Substitutions in an antibody against a putative metal-binding protein

The target is a putative metal-binding domain-containing protein from Oxalobacteraceae.

Target sequence: MMLRKLSSALAAIFARSAAANPKIACFHCGERVRQKRVVQVVFDGVCRDVCCHGCAAILSTVEQLGQSKQYLAQKQQLD

Starting antibody Fv, numbered sequentially along each chain: VH: QVQLVQSGAEVKKPGASVKVSCKASGYNFRVYSIGWFRQAPGQGLEWIGDIIIVVGHPNYNEIFKGKATMTADTSTNTAYMELSSLRSEDTAVYYCSRSLYGGPLEYWGQGTLVTVSS VL: DIQMTQRPDSLSASVGDRVTMSCKSSQSLYDSSYGKNRLTWYQQKPGQPPKLLIYWASTRASGVPDRFSGSGSGTDFTFTISSLQPEDIATYYCQNYRPGSYTFGQGTKVEIK

Computed backbone of the complex, before any changes:
């Protein structure tokens, strides 16, 4: 087994694995997590990816309070 | 390295107000909620309310509505809880705690003793 | 409002003993969205803030020794210390953490004989 051949094959496998389960940023906290561990929540009419149930609960509560536009405005100022 | 550092002990007379501060460090302050609790001497813990920092929205335990006021200042990473019309029954250690809203309370401030006596 | 009742109010046991205490809620703590119960256990030593031990009724928090465990569902929950250590002298609290209802039990004080 040639080291160069194995290295190329492993690199291709790792690239396919990363493409199949990429890391994405949590819409609320910005922490990067693998896509299959993402929790989804509808916020301001858009399906948002968050890192955990806690972030989903914050977004759901903000929307239930009718403050989703305020949230989005403040997020843009800080991002 | 998450830290919540509260303001120092206070001694108040009945009818006065007190404002306790909770300065956060080691994390993104806007991402989380801050909850407020109290514990009278020899007693259990009582939830006062919490505040969703990102929108500055307080949620109060019904028994503290009109008595407690919670605010936050994102420029100083500090949450505040004010109690008005103090009575001797308000003598307690007051705690702040961080959570994602509806989550467990992993990080707590050191507590602030408020003593109300005539 | 969800009321939390702990039993017993206090207990005394020897080092190495298995210690068990109960927590009952006036309403189910089951959250169907998560398939889990919104119940936490805390340890509090004198002069200190509470320390999180267990959440989701049975999930051990990071750095918490294996001797601490939680079980139960719905309205009936149990906290167990499998082998009591001297440093486990404390008051233990259960807590409901459904949003808008963060009520604590009155606590169970654990002492060494």
């Amino acid at each position: 087994m040639m080291l160069r051949k194995l290295s190329s094959a492993l690199a291709a496998i790792f690239a396919r694995s990363a493409a199949a389960n990429p890391k994405i940023a949590c819409f609320h906290c910005g922490e990067r997590v693998r896509q299959k561990r993402v929790v989804q929540v509808v916020f301001d009419g858009v399906c948002r990816d968050v890192c955990c149930h806690g972030c989903a609960a914050i977004l759901s509560t903000v929307e239930q309070l009718g403050q989703s536009k305020q949230y989005l405005a403040q997020k843009q100022q800080l991002d | 390295q998450v830290q919540l550092v509260q303001s120092g002990a206070e001694v108040k007379k009945p009818g006065a107000s007190v404002k306790v501060s909770c300065k956060a460090s080691g994390y993104n302050f806007r991402v989380y909620s801050i909850g407020w609790f109290r514990q009278a001497p020899g007693q259990g813990l009582e939830w006062i309310g919490d505040i969703i920092i990102v929108v500055g929205h307080p949620n109060y335990n019904e028994i503290f509505k009109g008595k407690a006021t919670m605010t936050a200042d994102t420029s100083t990473n500090t949450a505040y809880m004010e109690l008005s019309s103090l009575r001797s029954e308000d003598t307690a250690v007051y705690y702040c705690s961080r959570s994602l809203y509806g989550g467990p309370l992993e990080y707590w401030g050191q507590g602030t003793l408020v003593t109300v006596s005539s | 409002d969800i009321q939390m009742t702990q039993r017993p109010d206090s207990l005394s046991a020897s080092v190495g003993d298995r210690v068990t205490m109960s927590c009952k809620s006036s309403q189910s703590l089951y959250d169907s969205s998560y398939g889990k119960n919104r119940l936490t256990w805390y340890q509090q030593k004198p002069g200190q803030p509470p320390k999180l031990l267990i959440y989701w009724a049975s999930t051990r928090a990071s750095g918490v020794p294996d001797r601490f465990s939680g079980s139960g569902s719905g309205t009936d929950f149990t906290f167990t210390i499998s082998s009591l250590q001297p440093e486990d002298i404390a008051t233990y609290y259960c807590q409901n953490y459904r949003p808008g209802s963060y009520t604590f039990g009155q606590g169970t004080k654990v002492e060494i004989k």

All structures and binding outcomes here are predictions, with no measurements behind them.

The first design combines heavy-chain R30S and I52Y and scores below the starting antibody, which remains the current lead. Originally, heavy-chain Arg30 lies against target Leu78 and heavy-chain Ile52 against target Thr61. The variant cannot be placed reliably, so lost reach at 30 and crowding at 52 are only possible explanations.

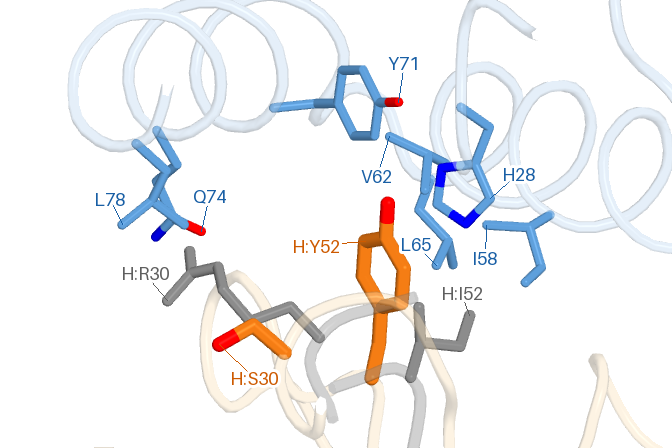
Heavy-chain R30S and I52Y overlaid on the earlier pose near target Ile58, Val62 and Leu78, with old side chains gray, new ones orange and target residues blue. Dashes in these pictures mark polar contacts in a single prediction; the description keeps to bonds found in a majority of the models.

Heavy-chain V54P is predicted to be tolerated, leaving the current lead unchanged. Proline keeps valine's contact with target Tyr71 and adds target His28, while heavy-chain Val55 stops packing against target Gln70. These changes may offset each other.

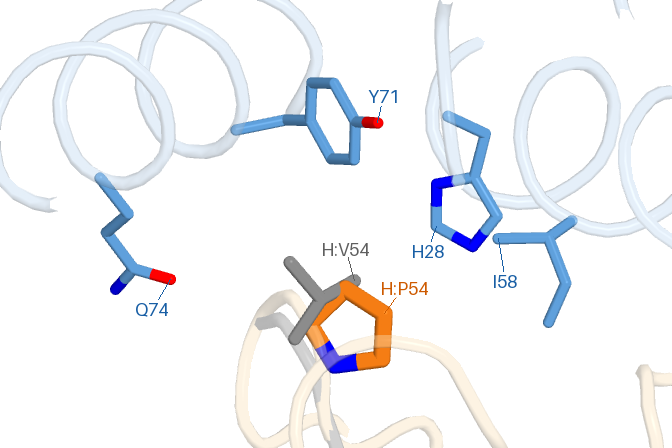
Heavy-chain V54P beside target His28 and Tyr71.

Heavy-chain R30T and V31I with light-chain K36I score about level with the current lead and are not kept. Threonine still meets target Leu78, and heavy-chain Ile31 preserves the backbone hydrogen bond to target His28 while adding packing there. Light-chain position 36 has no stable contact in either form, and light-chain Tyr34 loses its hydrogen bond to the target His53 backbone.

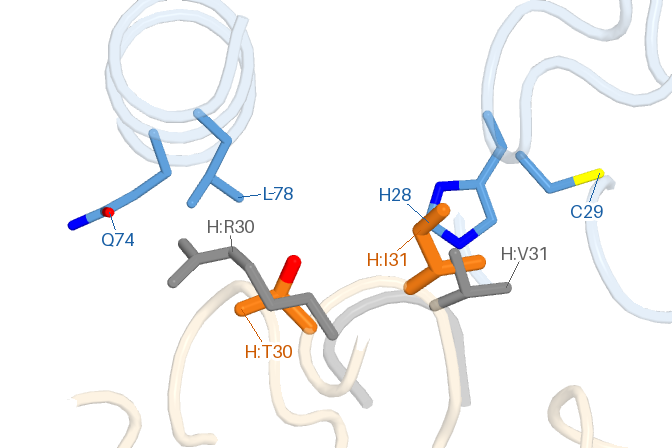
Heavy-chain R30T and V31I with target His28, Cys29 and Leu78.

Combining heavy-chain V31I and V55M with light-chain Y34P gives a predicted loss. In the current lead, heavy-chain Val55 nestles among target Val62, Gln70 and Tyr71, and light-chain Tyr34 rests on target His53. Methionine may fit poorly or proline may distort its loop, but no dependable structure emerges to settle the matter.

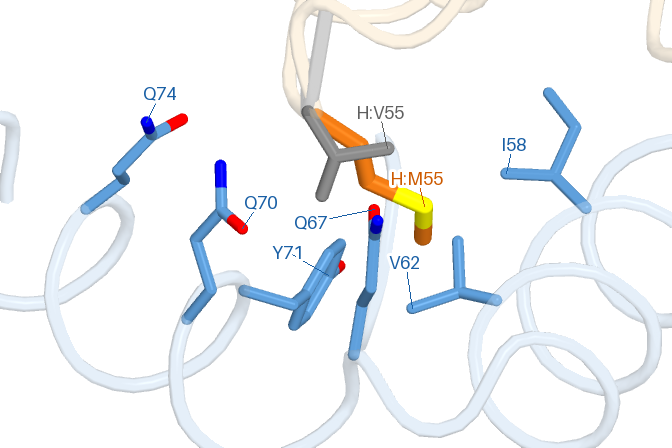
Heavy-chain V55M overlaid on the earlier pose among target Val62, Gln70 and Tyr71.

A design carrying heavy-chain I52L and G102I and light-chain Y34I is predicted to bind more tightly and becomes the current lead. Heavy-chain Leu52 reaches target Ile58 as well as Thr61, and heavy-chain Ile102 grazes target Ala57, where glycine had no lasting contact. Light-chain Ile34 stays against target His53 without tyrosine's hydrogen bond. Better nonpolar coverage of the target helix plausibly helps, though no single substitution can take the credit.

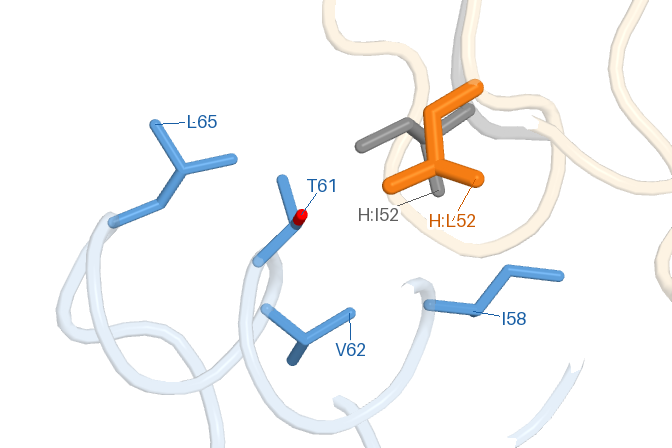
Heavy-chain I52L beside target Ile58 and Thr61.

Heavy-chain Y101R and I102V, together with light-chain I34V, are predicted to be damaging. Arginine keeps tyrosine's contacts with target Ile58 and Thr61 and adds Ala57. Heavy-chain Val102 also meets target Ala57, and light-chain Val34 retains target His53. The contacts do not explain the loss, although a charge on this largely nonpolar patch could be costly.

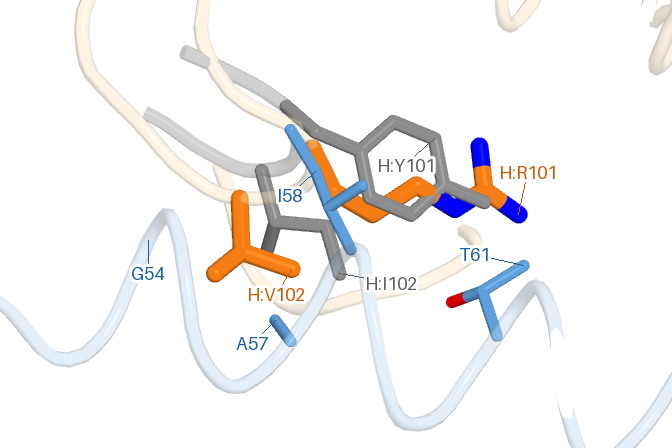
Heavy-chain Y101R and I102V with target Ala57, Ile58 and Thr61.

Heavy-chain V31L, L52A and Y101F bring a large predicted loss, and the binding position becomes uncertain. The replaced valine contacted target His28 and Cys29, while the leucine and tyrosine both covered target Ile58 and Thr61. Alanine may be too short to maintain that cover, but the other substitutions could also contribute.

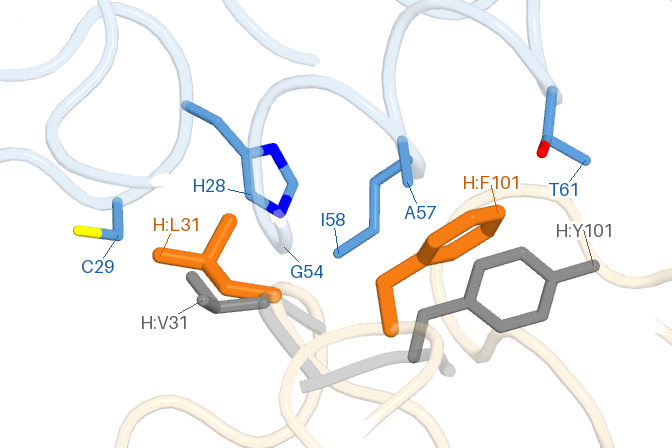
Heavy-chain V31L and Y101F overlaid on the earlier pose near target His28, Cys29, Ile58 and Thr61.

Light-chain S33T makes little predicted difference and is not retained. Serine only brushes target His53, and threonine has no steady contact, suggesting that this peripheral position contributes little.

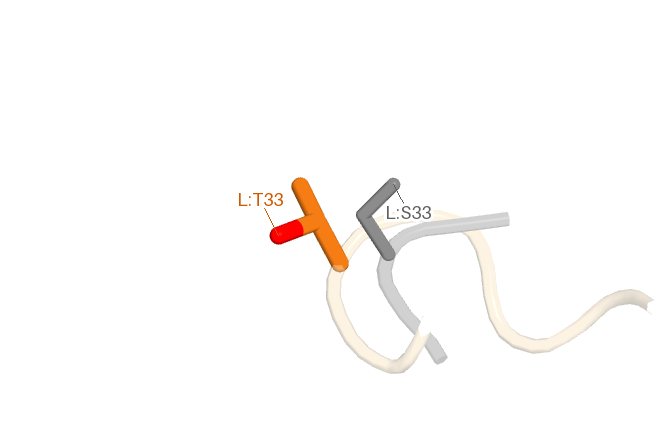
Light-chain S33T, with no target residue near enough to draw.

Pairing heavy-chain S33T with heavy-chain V54P is predicted to be advantageous, and both enter the current lead. Proline again adds target His28 to its contact with Tyr71, this time without costing heavy-chain Val55 its packing on target Gln70. Neither residue at heavy-chain position 33 steadily touches the target. Since V54P alone was neutral in the starting antibody, the gain may reflect an indirect effect of threonine or the substitutions acquired since.

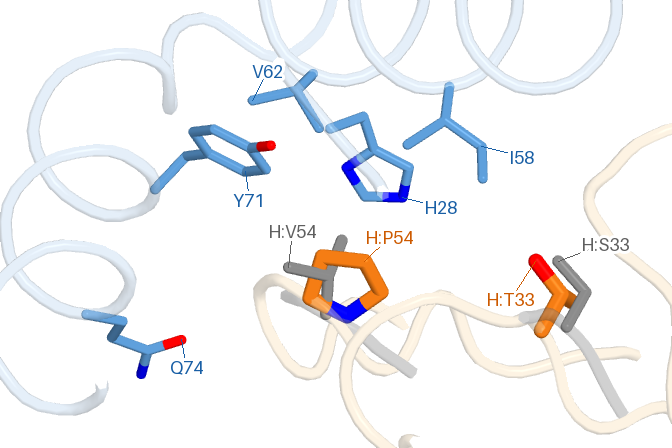
Heavy-chain S33T and V54P with target His28, Ile58 and Tyr71.

With heavy-chain L100R, the antibody is predicted to bind more weakly. Leucine lies against target Gly54, Cys55 and Ile58; arginine leaves Ile58, reaches target Cys52 and forms a salt bridge with target Glu31. Elsewhere, heavy-chain Leu52 picks up target Thr61, but heavy-chain Val55 loses its backbone hydrogen bond to target Gln70 and its packing on Tyr71. The new charge pair apparently fails to repay that disruption.

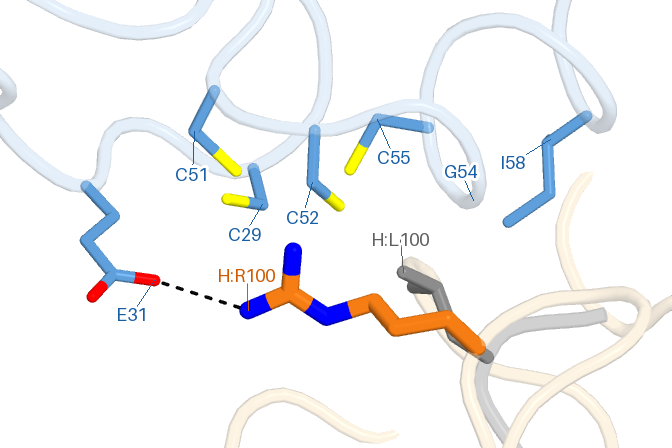
Heavy-chain L100R among target Glu31, Cys52, Cys55 and Ile58.

Heavy-chain L52G scores far below the current lead and yields no trustworthy pose. Glycine removes the side chain that rested on target Ile58 and may also loosen the loop. Because this substitution stands alone, it supports the suspicion that alanine was too small here.

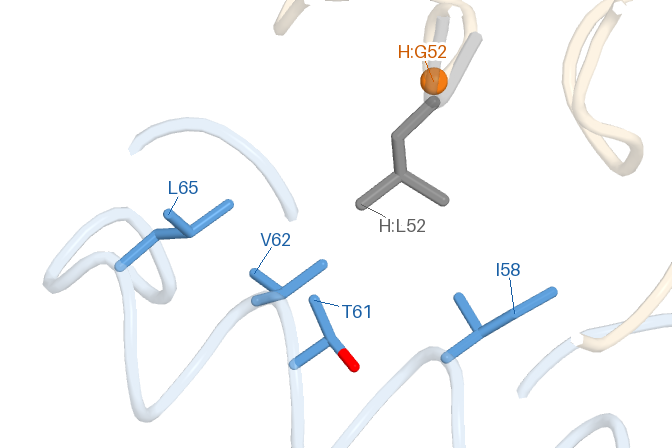
Heavy-chain L52G overlaid on the earlier pose near target Ile58, Thr61 and Val62.

Heavy-chain V31L, L100F and Y101V together produce a predicted loss. All three positions keep their target partners, and phenylalanine adds target Cys52, although heavy-chain Pro54 loses target His28. Such similar contacts leave the cause unclear; touching the same residues need not mean fitting them equally well.

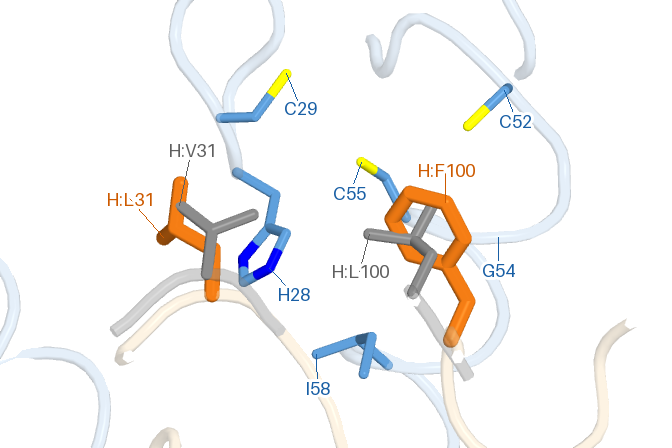
Heavy-chain V31L and L100F with target His28, Cys29, Cys52 and Ile58.

Heavy-chain L100K is predicted to be tolerated, and the current lead keeps leucine. Like arginine, lysine retains target Gly54 and Cys55 and gives up Ile58, while heavy-chain Leu52 gains target Thr61. Here, however, heavy-chain Val55 keeps its contacts. The comparison suggests that neither positive charge nor leaving target Ile58 is enough to explain arginine's result.

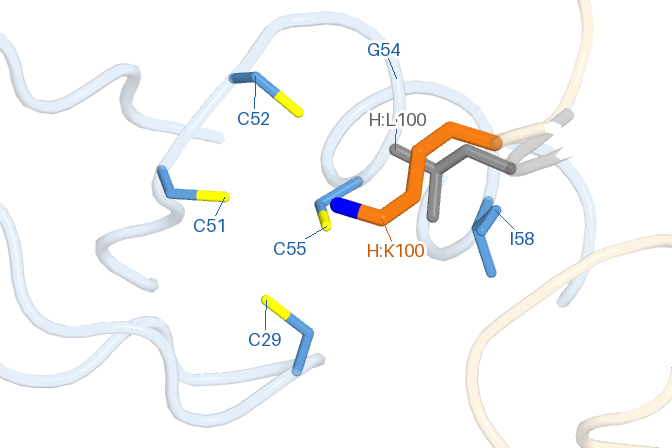
Heavy-chain L100K near target Gly54, Cys55 and Ile58.

Heavy-chain G103D gives a predicted gain and is carried forward. Glycine had no stable contact, and aspartate only skims target Gly54. Meanwhile, heavy-chain Ile102 gains packing against target His53, and heavy-chain Leu100 loses target Cys55. With so little direct contact, the benefit may come from a change in the loop's shape or flexibility.

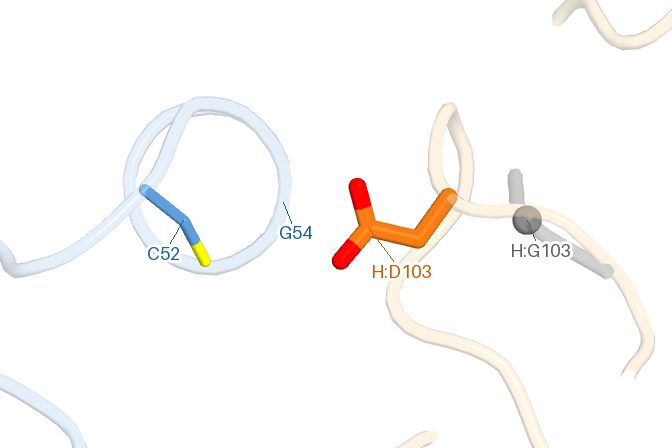
Heavy-chain G103D beside target Cys52 and Gly54.

Heavy-chain H57T scores above the current lead and is kept. Threonine preserves histidine's packing against target Leu65 and adds a hydrogen bond to target Gln67. Its methyl and hydroxyl groups probably suit this spot, where nonpolar and polar side chains sit together.

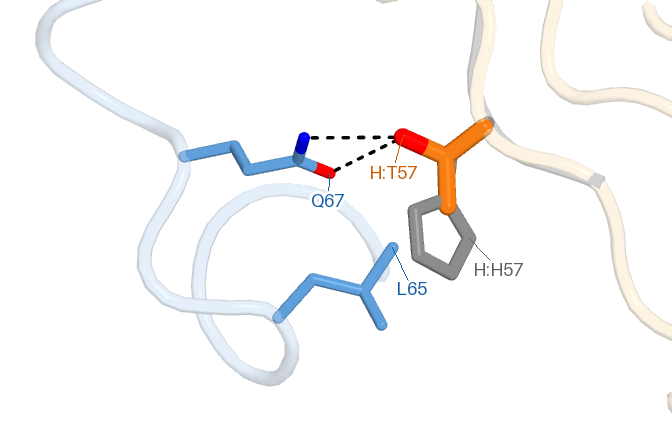
Heavy-chain H57T with target Leu65 and Gln67.

This design is the best overall, scoring far above the starting antibody with a confidently modelled interface. It carries heavy-chain S33T, I52L, V54P, H57T, G102I and G103D, plus light-chain Y34I.

Final sequence: VH: QVQLVQSGAEVKKPGASVKVSCKASGYNFRVYTIGWFRQAPGQGLEWIGDILIPVGTPNYNEIFKGKATMTADTSTNTAYMELSSLRSEDTAVYYCSRSLYIDPLEYWGQGTLVTVSS VL: DIQMTQRPDSLSASVGDRVTMSCKSSQSLYDSSIGKNRLTWYQQKPGQPPKLLIYWASTRASGVPDRFSGSGSGTDFTFTISSLQPEDIATYYCQNYRPGSYTFGQGTKVEIK

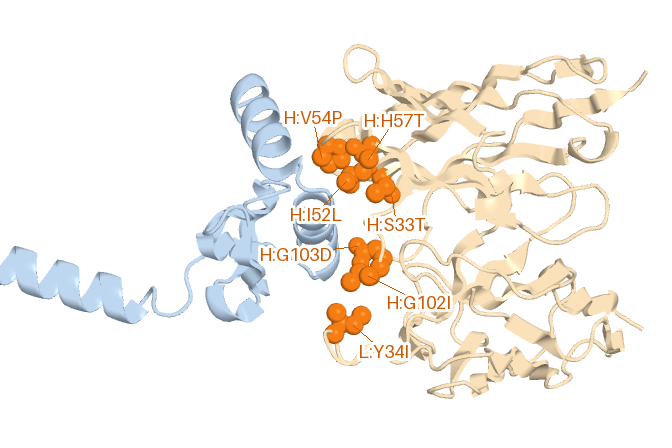
The final complex, with the target pale blue, the antibody pale orange and side chains that differ from the start as orange spheres.

The predictions favor a binder that covers the target's helical surface with nonpolar side chains. Heavy-chain Leu52, Leu100 and Tyr101 converge on target Ile58, while heavy-chain Ile102 and light-chain Ile34 meet target His53. Heavy-chain position 52 appears to need a substantial aliphatic side chain, whereas position 100 also accepts lysine. Compact heavy-chain Val31, Pro54 and Val55 cover target His28, Cys29, Val62 and Tyr71, with backbone hydrogen bonds to target His28 and Gln70. At the edges, the predictions favor threonine at heavy-chain 57, within hydrogen-bonding reach of target Gln67, and aspartate at heavy-chain 103.

The clearest predicted liabilities are glycine at heavy-chain 52 and arginine at heavy-chain 100. Alanine or tyrosine at heavy-chain 52, leucine at heavy-chain 31, replacements for heavy-chain Val55 or Tyr101, and proline at light-chain 34 also warrant caution, though their predicted losses all come in combination with other substitutions.